Engineer: The target is a muconolactone isomerase domain-containing protein from Dehalococcoidia.

Target sequence: MKYFASGKQTVYPEDYKTKVEFLRKSQEWLKRKEAEGIVESAYSFTAGGGFIVFDVSSHNELVENLIDFPMYCLCEFTVQPLVTFHDNADFIINEFRKCGAYREENPDEYLSHCVYA

Starting nanobody sequence: QVQLVESGGGSVQAGGSLRLSCAASGNTFNIYMMGWFRQGPGKEREGVASITIRRGNTYYTDSVKGRFTISQDNAKNTIYLQMNSLKPEDTAMYFCAGYVETPLGGGTFELKRYWGRGTQVTVSS

Predicted structure:
């Protein structure tokens, strides 16, 4: 399952050696997690903050890997589960079929019979 | 809300030891990590040590490795920082941090940090 973890740094060390160390350790962490298939991608926003897309099997696996991120202690995060556009679209189309709102052969016929609340 | 209360600060001579405690109370079930930060005079707050609550994995800033040890007592919702071989550079206000998961609905959640009020550590040369 994929998760979108967006975050922003809220604690800033003053010492430049410490700043560089956090960044380099984070680069090493990211390379390793990408190689393991745990992180799909990560980007920084040009205005500050960034995000990480995780590909993991559970909520607990997500949190355990995110806590290991070297800069985690300096940041706050919001996490959202993801589906692909295609899987979401296929799910929605199938829900329309289940309620009778849509059939391939007569697509307009069913609108009068399926009323969503 | 989560409340964090530090204790164990004080004054000690260089080379001495202190043990800090931080007790968590309130809605503690969603705490995933706790840790220690410090802030010296005229400086920004910096990380010192942290521990993951479920697995007990520990992390340390380089300047304290080998001298400080973080530990936990989950029965008391408490973490400790054993500080040995203290240096004047360790003089700071020490803050406990708790990292809490808050559900927002629809599978979305936040991971946010809460602070204690701090306890002063002063190391004389």

Analyst: Every structure and binding outcome here is predicted from a computed model of the interface, not measured.

Engineer: Numbering each chain sequentially, what does F109N do in the binder's CDR3?

Analyst: Phe109 rests against the target's His59, Leu62, Val63 and Val79, and shares a backbone hydrogen bond with Val79. Predicted affinity falls sharply with the swap, and the mutant cannot be placed reliably on the target. A small, polar asparagine probably cannot fill this largely hydrophobic site. The starting design remains our reference, the best so far.

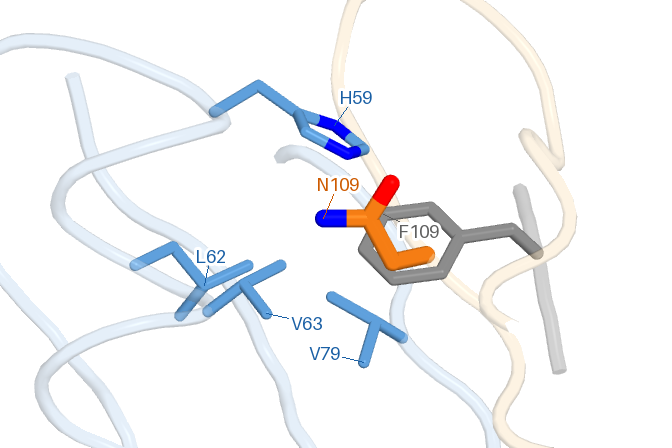
F109N laid onto the reference pose near target His59, Leu62, Val63 and Val79, with the old side chain gray, the new one orange and target residues blue. Each close-up shows one of several predicted models, with close polar atoms joined by dashes; the text follows the consensus of the predictions, so the two can differ.

Engineer: What about M33F+T108D?

Analyst: Met33 in CDR1 touches target Tyr72, and Thr108 in CDR3 touches target Gln80. Predicted binding is weaker, so neither swap stays. Asp108 adds a hydrogen bond to Gln80, but Phe33 only grazes Tyr72. Elsewhere, binder Tyr99 gains hydrogen bonds to the target backbone, while a hydrogen bond to target Glu14, packing against Ile67 and a salt bridge to Glu64 disappear. The losses may outweigh the gains, though neither swap can be singled out.

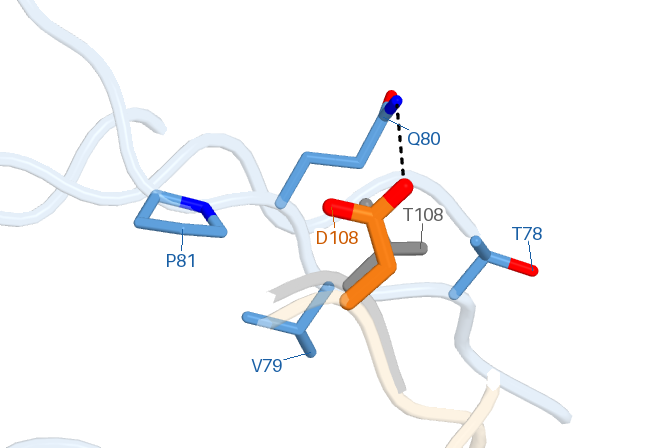
T108D beside target Thr78, Val79, Gln80 and Pro81.

Engineer: How does R55Q+Y99H fare?

Analyst: Arg55 in CDR2 forms the salt bridge with target Glu64. Tyr99 in CDR3 lies against target Tyr72 and Cys73, hydrogen bonding to the latter's backbone. Predicted affinity rises, and this mutant becomes the reference. Gln55 only brushes target Glu64 and Ile67, while His99 keeps the packing without the hydrogen bond. Binder Leu111 gains packing against target Phe77, and binder Phe109 loses it against Val63. The smaller histidine might let CDR3 settle differently, but the credit belongs to the pair.

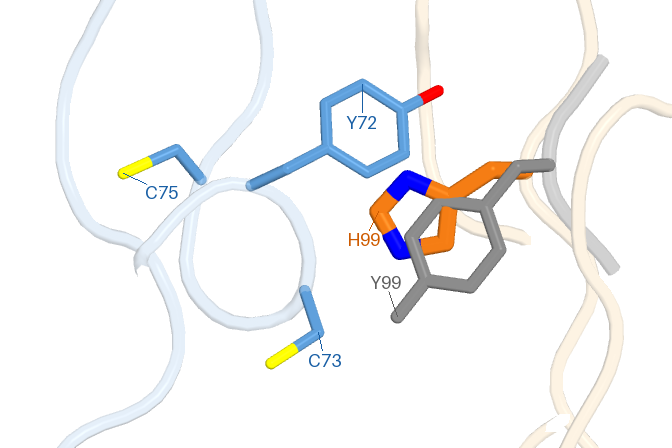
Y99H beside target Tyr72, Cys73 and Cys75.

Engineer: What happens with H99Y+K112L?

Analyst: His99 contacts target Tyr72 and Cys73, and Lys112, also in CDR3, lies against target Glu76. The pair is predicted to be severely damaging and is dropped. No dependable bound arrangement emerges. Leucine removes a positive charge beside an acidic residue, which could matter, but so could the return of tyrosine.

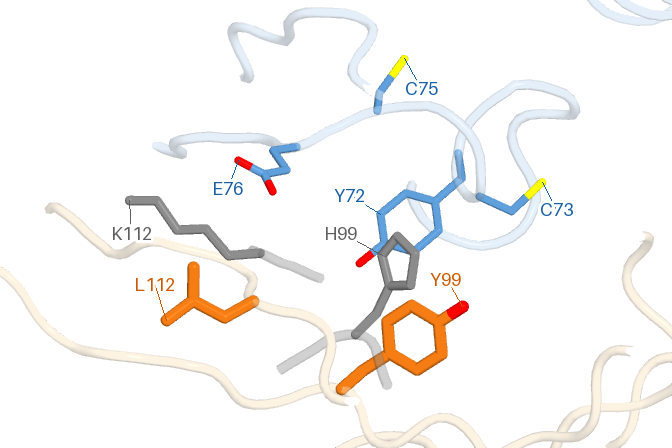
H99Y+K112L with target Tyr72, Cys73, Cys75 and Glu76.

Engineer: And F109G?

Analyst: In this reference, Phe109 meets target His59 and Val79 and retains its backbone bond. Predicted affinity is far lower, so phenylalanine stays. The mutant's position on the target is uncertain. Glycine removes the side chain and adds flexibility, probably costing both packing and order in the loop.

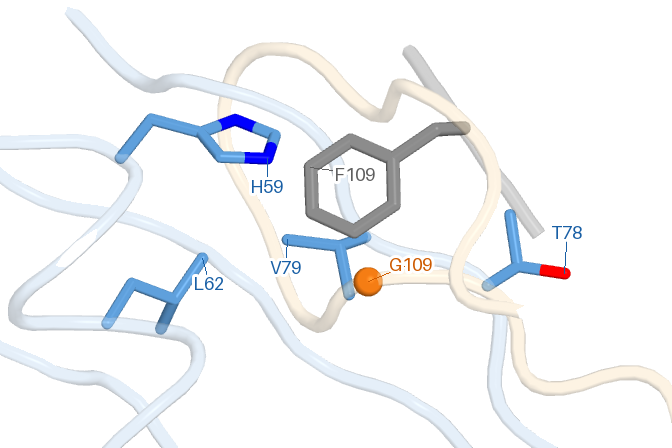
F109G laid onto the reference pose near target His59, Leu62, Thr78 and Val79.

Engineer: What does F109K+L111I do?

Analyst: Alongside those Phe109 contacts, Leu111 in CDR3 touches target Leu66 and Phe77 and pairs with the Phe77 backbone. Predicted binding is much weaker, and the reference stands. The modelled complex is too uncertain for contacts to be read. Placing charged lysine in a hydrophobic site is a plausible cause, although this mutant does not separate the swaps.

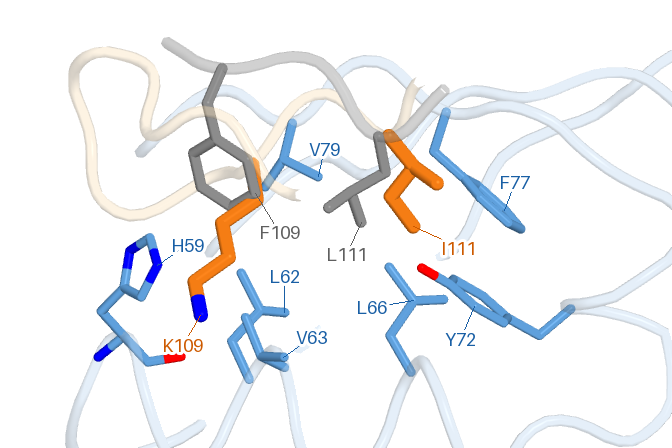
F109K+L111I laid onto the reference pose near target His59, Leu62, Leu66, Phe77 and Val79.

Engineer: What about L111I alone?

Analyst: It replaces the same leucine against target Leu66 and Phe77. The swap is predicted to be tolerated, with essentially no change, and is not carried forward. Ile111 keeps the Phe77 packing and backbone bond but trades Leu66 for target Tyr72. Binder His99 gains hydrogen bonds to the backbone of target Tyr72 and Cys75. This looks like an even exchange, and suggests that lysine was the main problem in the previous mutant.

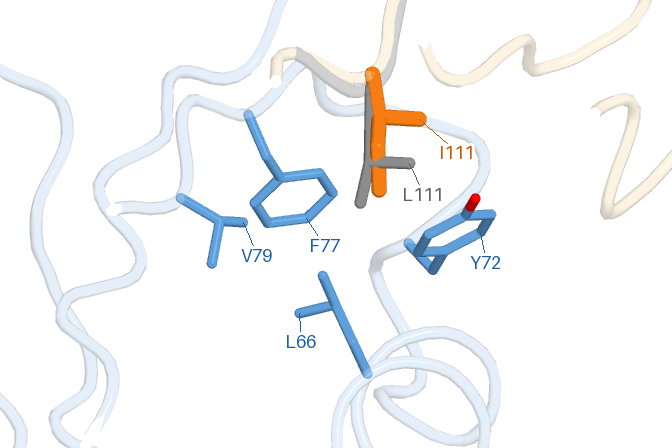
L111I among target Leu66, Tyr72, Phe77 and Val79.

Engineer: How does Y32H turn out?

Analyst: Tyr32 in CDR1 leans on target Val63. Predicted affinity is higher with histidine, so Y32H joins R55Q+Y99H in the reference. His32 still touches Val63. A smaller ring may sit more comfortably against that helix, but the contacts do not explain the gain.

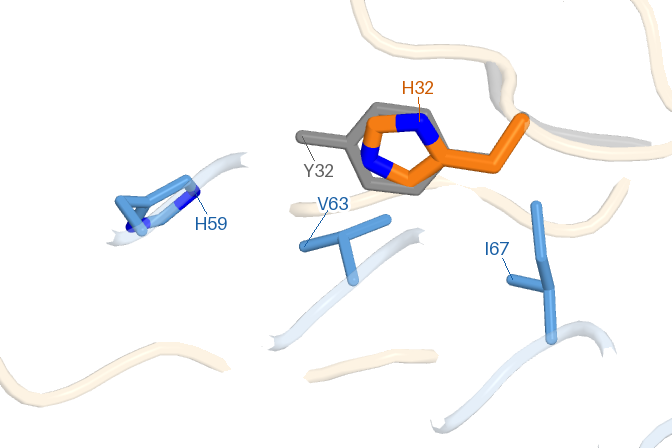
Y32H near target His59, Val63 and Ile67.

Engineer: And G106I, in CDR3?

Analyst: Gly106 makes only glancing contact with target Pro81. Predicted affinity falls, and glycine is retained. Ile106 hardly reaches Pro81 either, so the contacts offer no explanation. A branched side chain may restrict a loop shape that glycine allows.

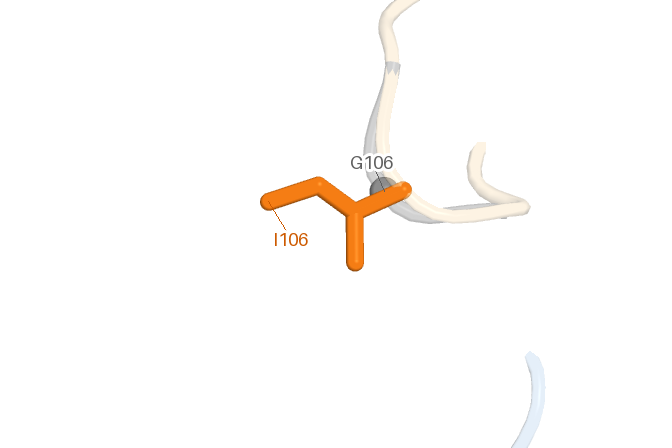
G106I, with no target residue close enough to be drawn.

Engineer: What comes of F109L?

Analyst: Phe109 now contacts target His59, Leu62, Val63 and Val79. With leucine, predicted binding is far weaker, so the reference holds. Leu109 keeps the backbone bond and packing with Val79 but loses the helix residues. Hydrophobicity alone seems insufficient: the broad phenylalanine ring probably bridges the target's helix and strand in a way that leucine, asparagine, glycine and lysine cannot.

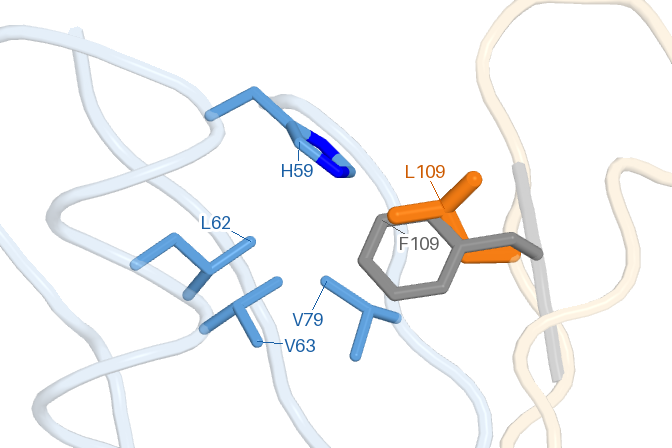
F109L beside target His59, Leu62, Val63 and Val79.

Engineer: What does H32Y+H99Y do?

Analyst: His32 touches target Val63, and His99 touches target Tyr72 and Cys73. Predicted affinity falls steeply, so both histidines stay. The tyrosines preserve that packing, and Tyr99 even regains its bond to the Cys73 backbone, leaving the loss unexplained by contacts. Undoing Y32H probably contributes, given its effect alone, while the share of position 99 is unresolved.

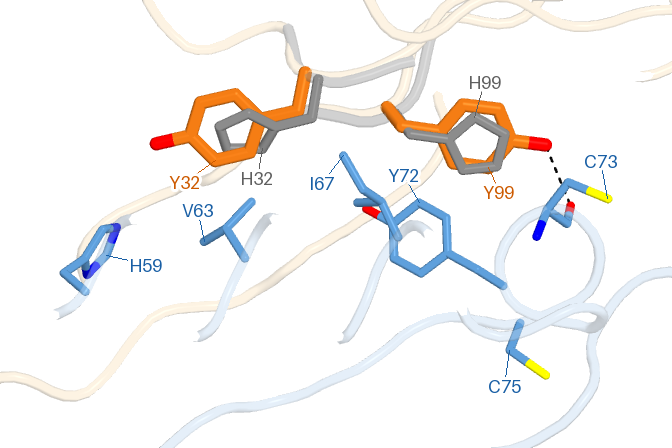
H32Y+H99Y with target Val63, Ile67, Tyr72 and Cys73.

Engineer: How about E101Q+G106Y, both in CDR3?

Analyst: Glu101 hydrogen bonds to target His59, while Gly106 skims target Pro81. This combination is predicted to be strongly damaging and is set aside. Gln101 keeps the hydrogen bond, Tyr106 scarcely meets Pro81, and binder His99 gains a bond to the target's Cys75 backbone. These contacts do not account for the result. Losing glutamate's charge, glycine's freedom or both might.

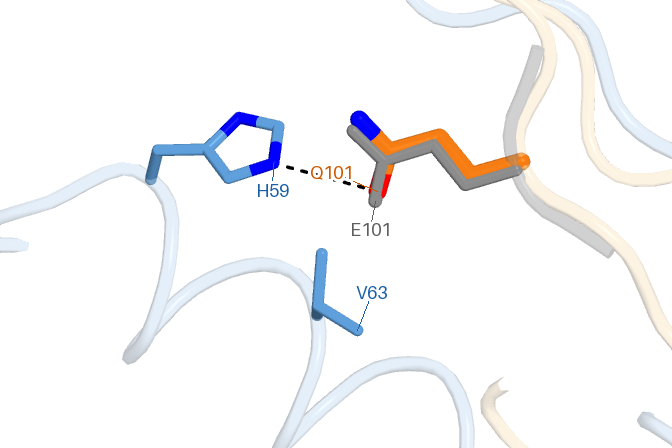
E101Q near target His59 and Val63.

Engineer: What does M33F do by itself?

Analyst: Met33 currently sits against target Tyr72 and Cys73. Predicted affinity is lower, so methionine remains. Phe33 touches the same residues, giving no obvious cause. A flexible chain may fit this surface better than a rigid ring, which would also agree with M33F+T108D.

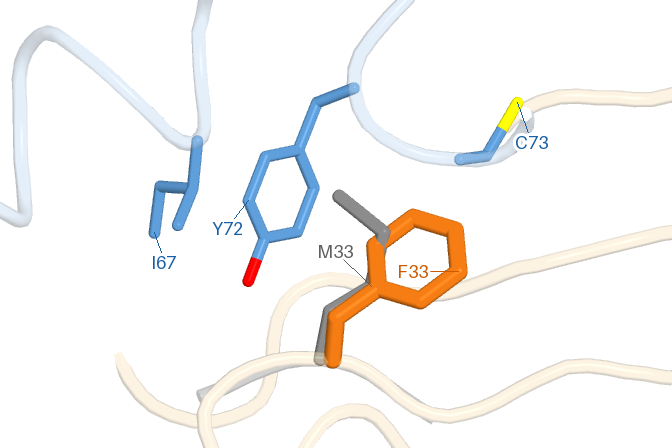
M33F near target Ile67, Tyr72 and Cys73.

Engineer: And E110K?

Analyst: Glu110 in CDR3 lightly brushes target Phe77 and Thr78. Reversing its charge makes predicted binding weaker, and the swap is not kept. Lys110 is just as peripheral, but binder Arg113 loses its packing against target Val11. Another positive charge near the binder's Lys112 and Arg113 could unsettle this stretch.

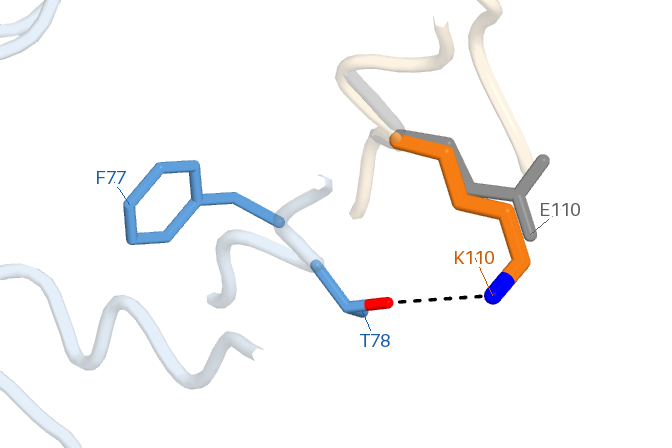
E110K beside target Phe77 and Thr78.

Engineer: What does L111I do in the current reference?

Analyst: Leu111 still contacts target Leu66 and Phe77, with a backbone bond to Phe77. Here the swap is predicted to be advantageous, and it enters the reference. Ile111 again holds Phe77 and exchanges Leu66 for Tyr72. Binder His32 gains packing against target Ile67 and a hydrogen bond to Tyr72, while binder His99 bonds to the Tyr72 backbone. Only Y32H distinguishes this background from the earlier one, so His32 and Ile111 probably cooperate around Tyr72.

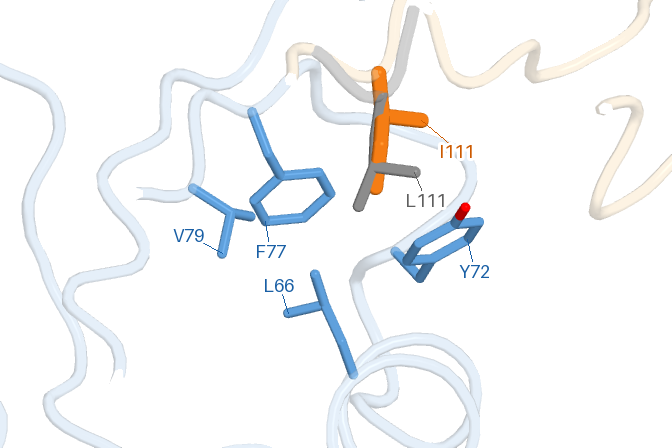
L111I with target Leu66, Tyr72, Phe77 and Val79.

Engineer: Which design is best overall?

Analyst: The one carrying Y32H+R55Q+Y99H+L111I, whose predicted affinity is far higher than the starting design's and whose interface is modelled with confidence.

Final sequence: QVQLVESGGGSVQAGGSLRLSCAASGNTFNIHMMGWFRQGPGKEREGVASITIRQGNTYYTDSVKGRFTISQDNAKNTIYLQMNSLKPEDTAMYFCAGHVETPLGGGTFEIKRYWGRGTQVTVSS

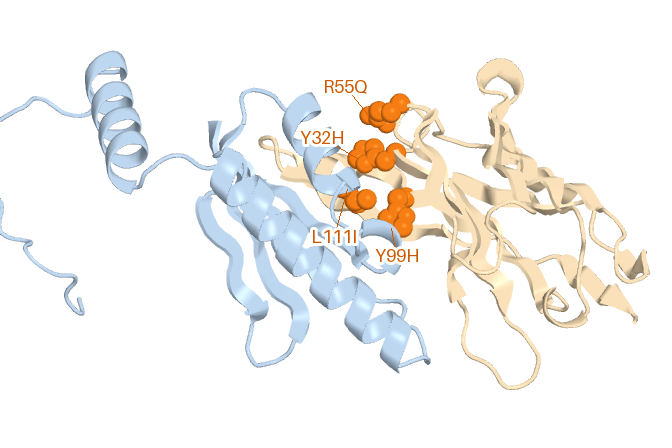
The whole final complex, with the target pale blue, the binder pale orange and side chains that differ from the start as orange spheres.

Engineer: What does this target want from a binder?

Analyst: The predictions favor a CDR3 that pairs its backbone with the target strand at Phe77 and Val79 and covers the neighboring hydrophobic surface. Binder position 109 needs the reach of phenylalanine toward target His59 and Leu62. Position 111 suits a branched hydrophobic residue, preferably isoleucine when His32 is present.

Around target Tyr72, they favor compact rings that can hydrogen bond, His32 and His99, together with flexible Met33. The evidence for His99 is less direct, since it never changes alone. Binder Glu101 bonds to target His59, Lys112 lies against target Glu76 and Arg113 bonds to target Thr10 and the nearby backbone, while framework Phe37 and Trp115 cover target Val11. Their individual contributions are untested.

The predictions argue against replacing Phe109, putting phenylalanine at 33, adding bulk at Gly106 or reversing the charge of Glu110. They also caution against judging by hydrogen bonds alone, since mutants can gain them while predicted affinity falls.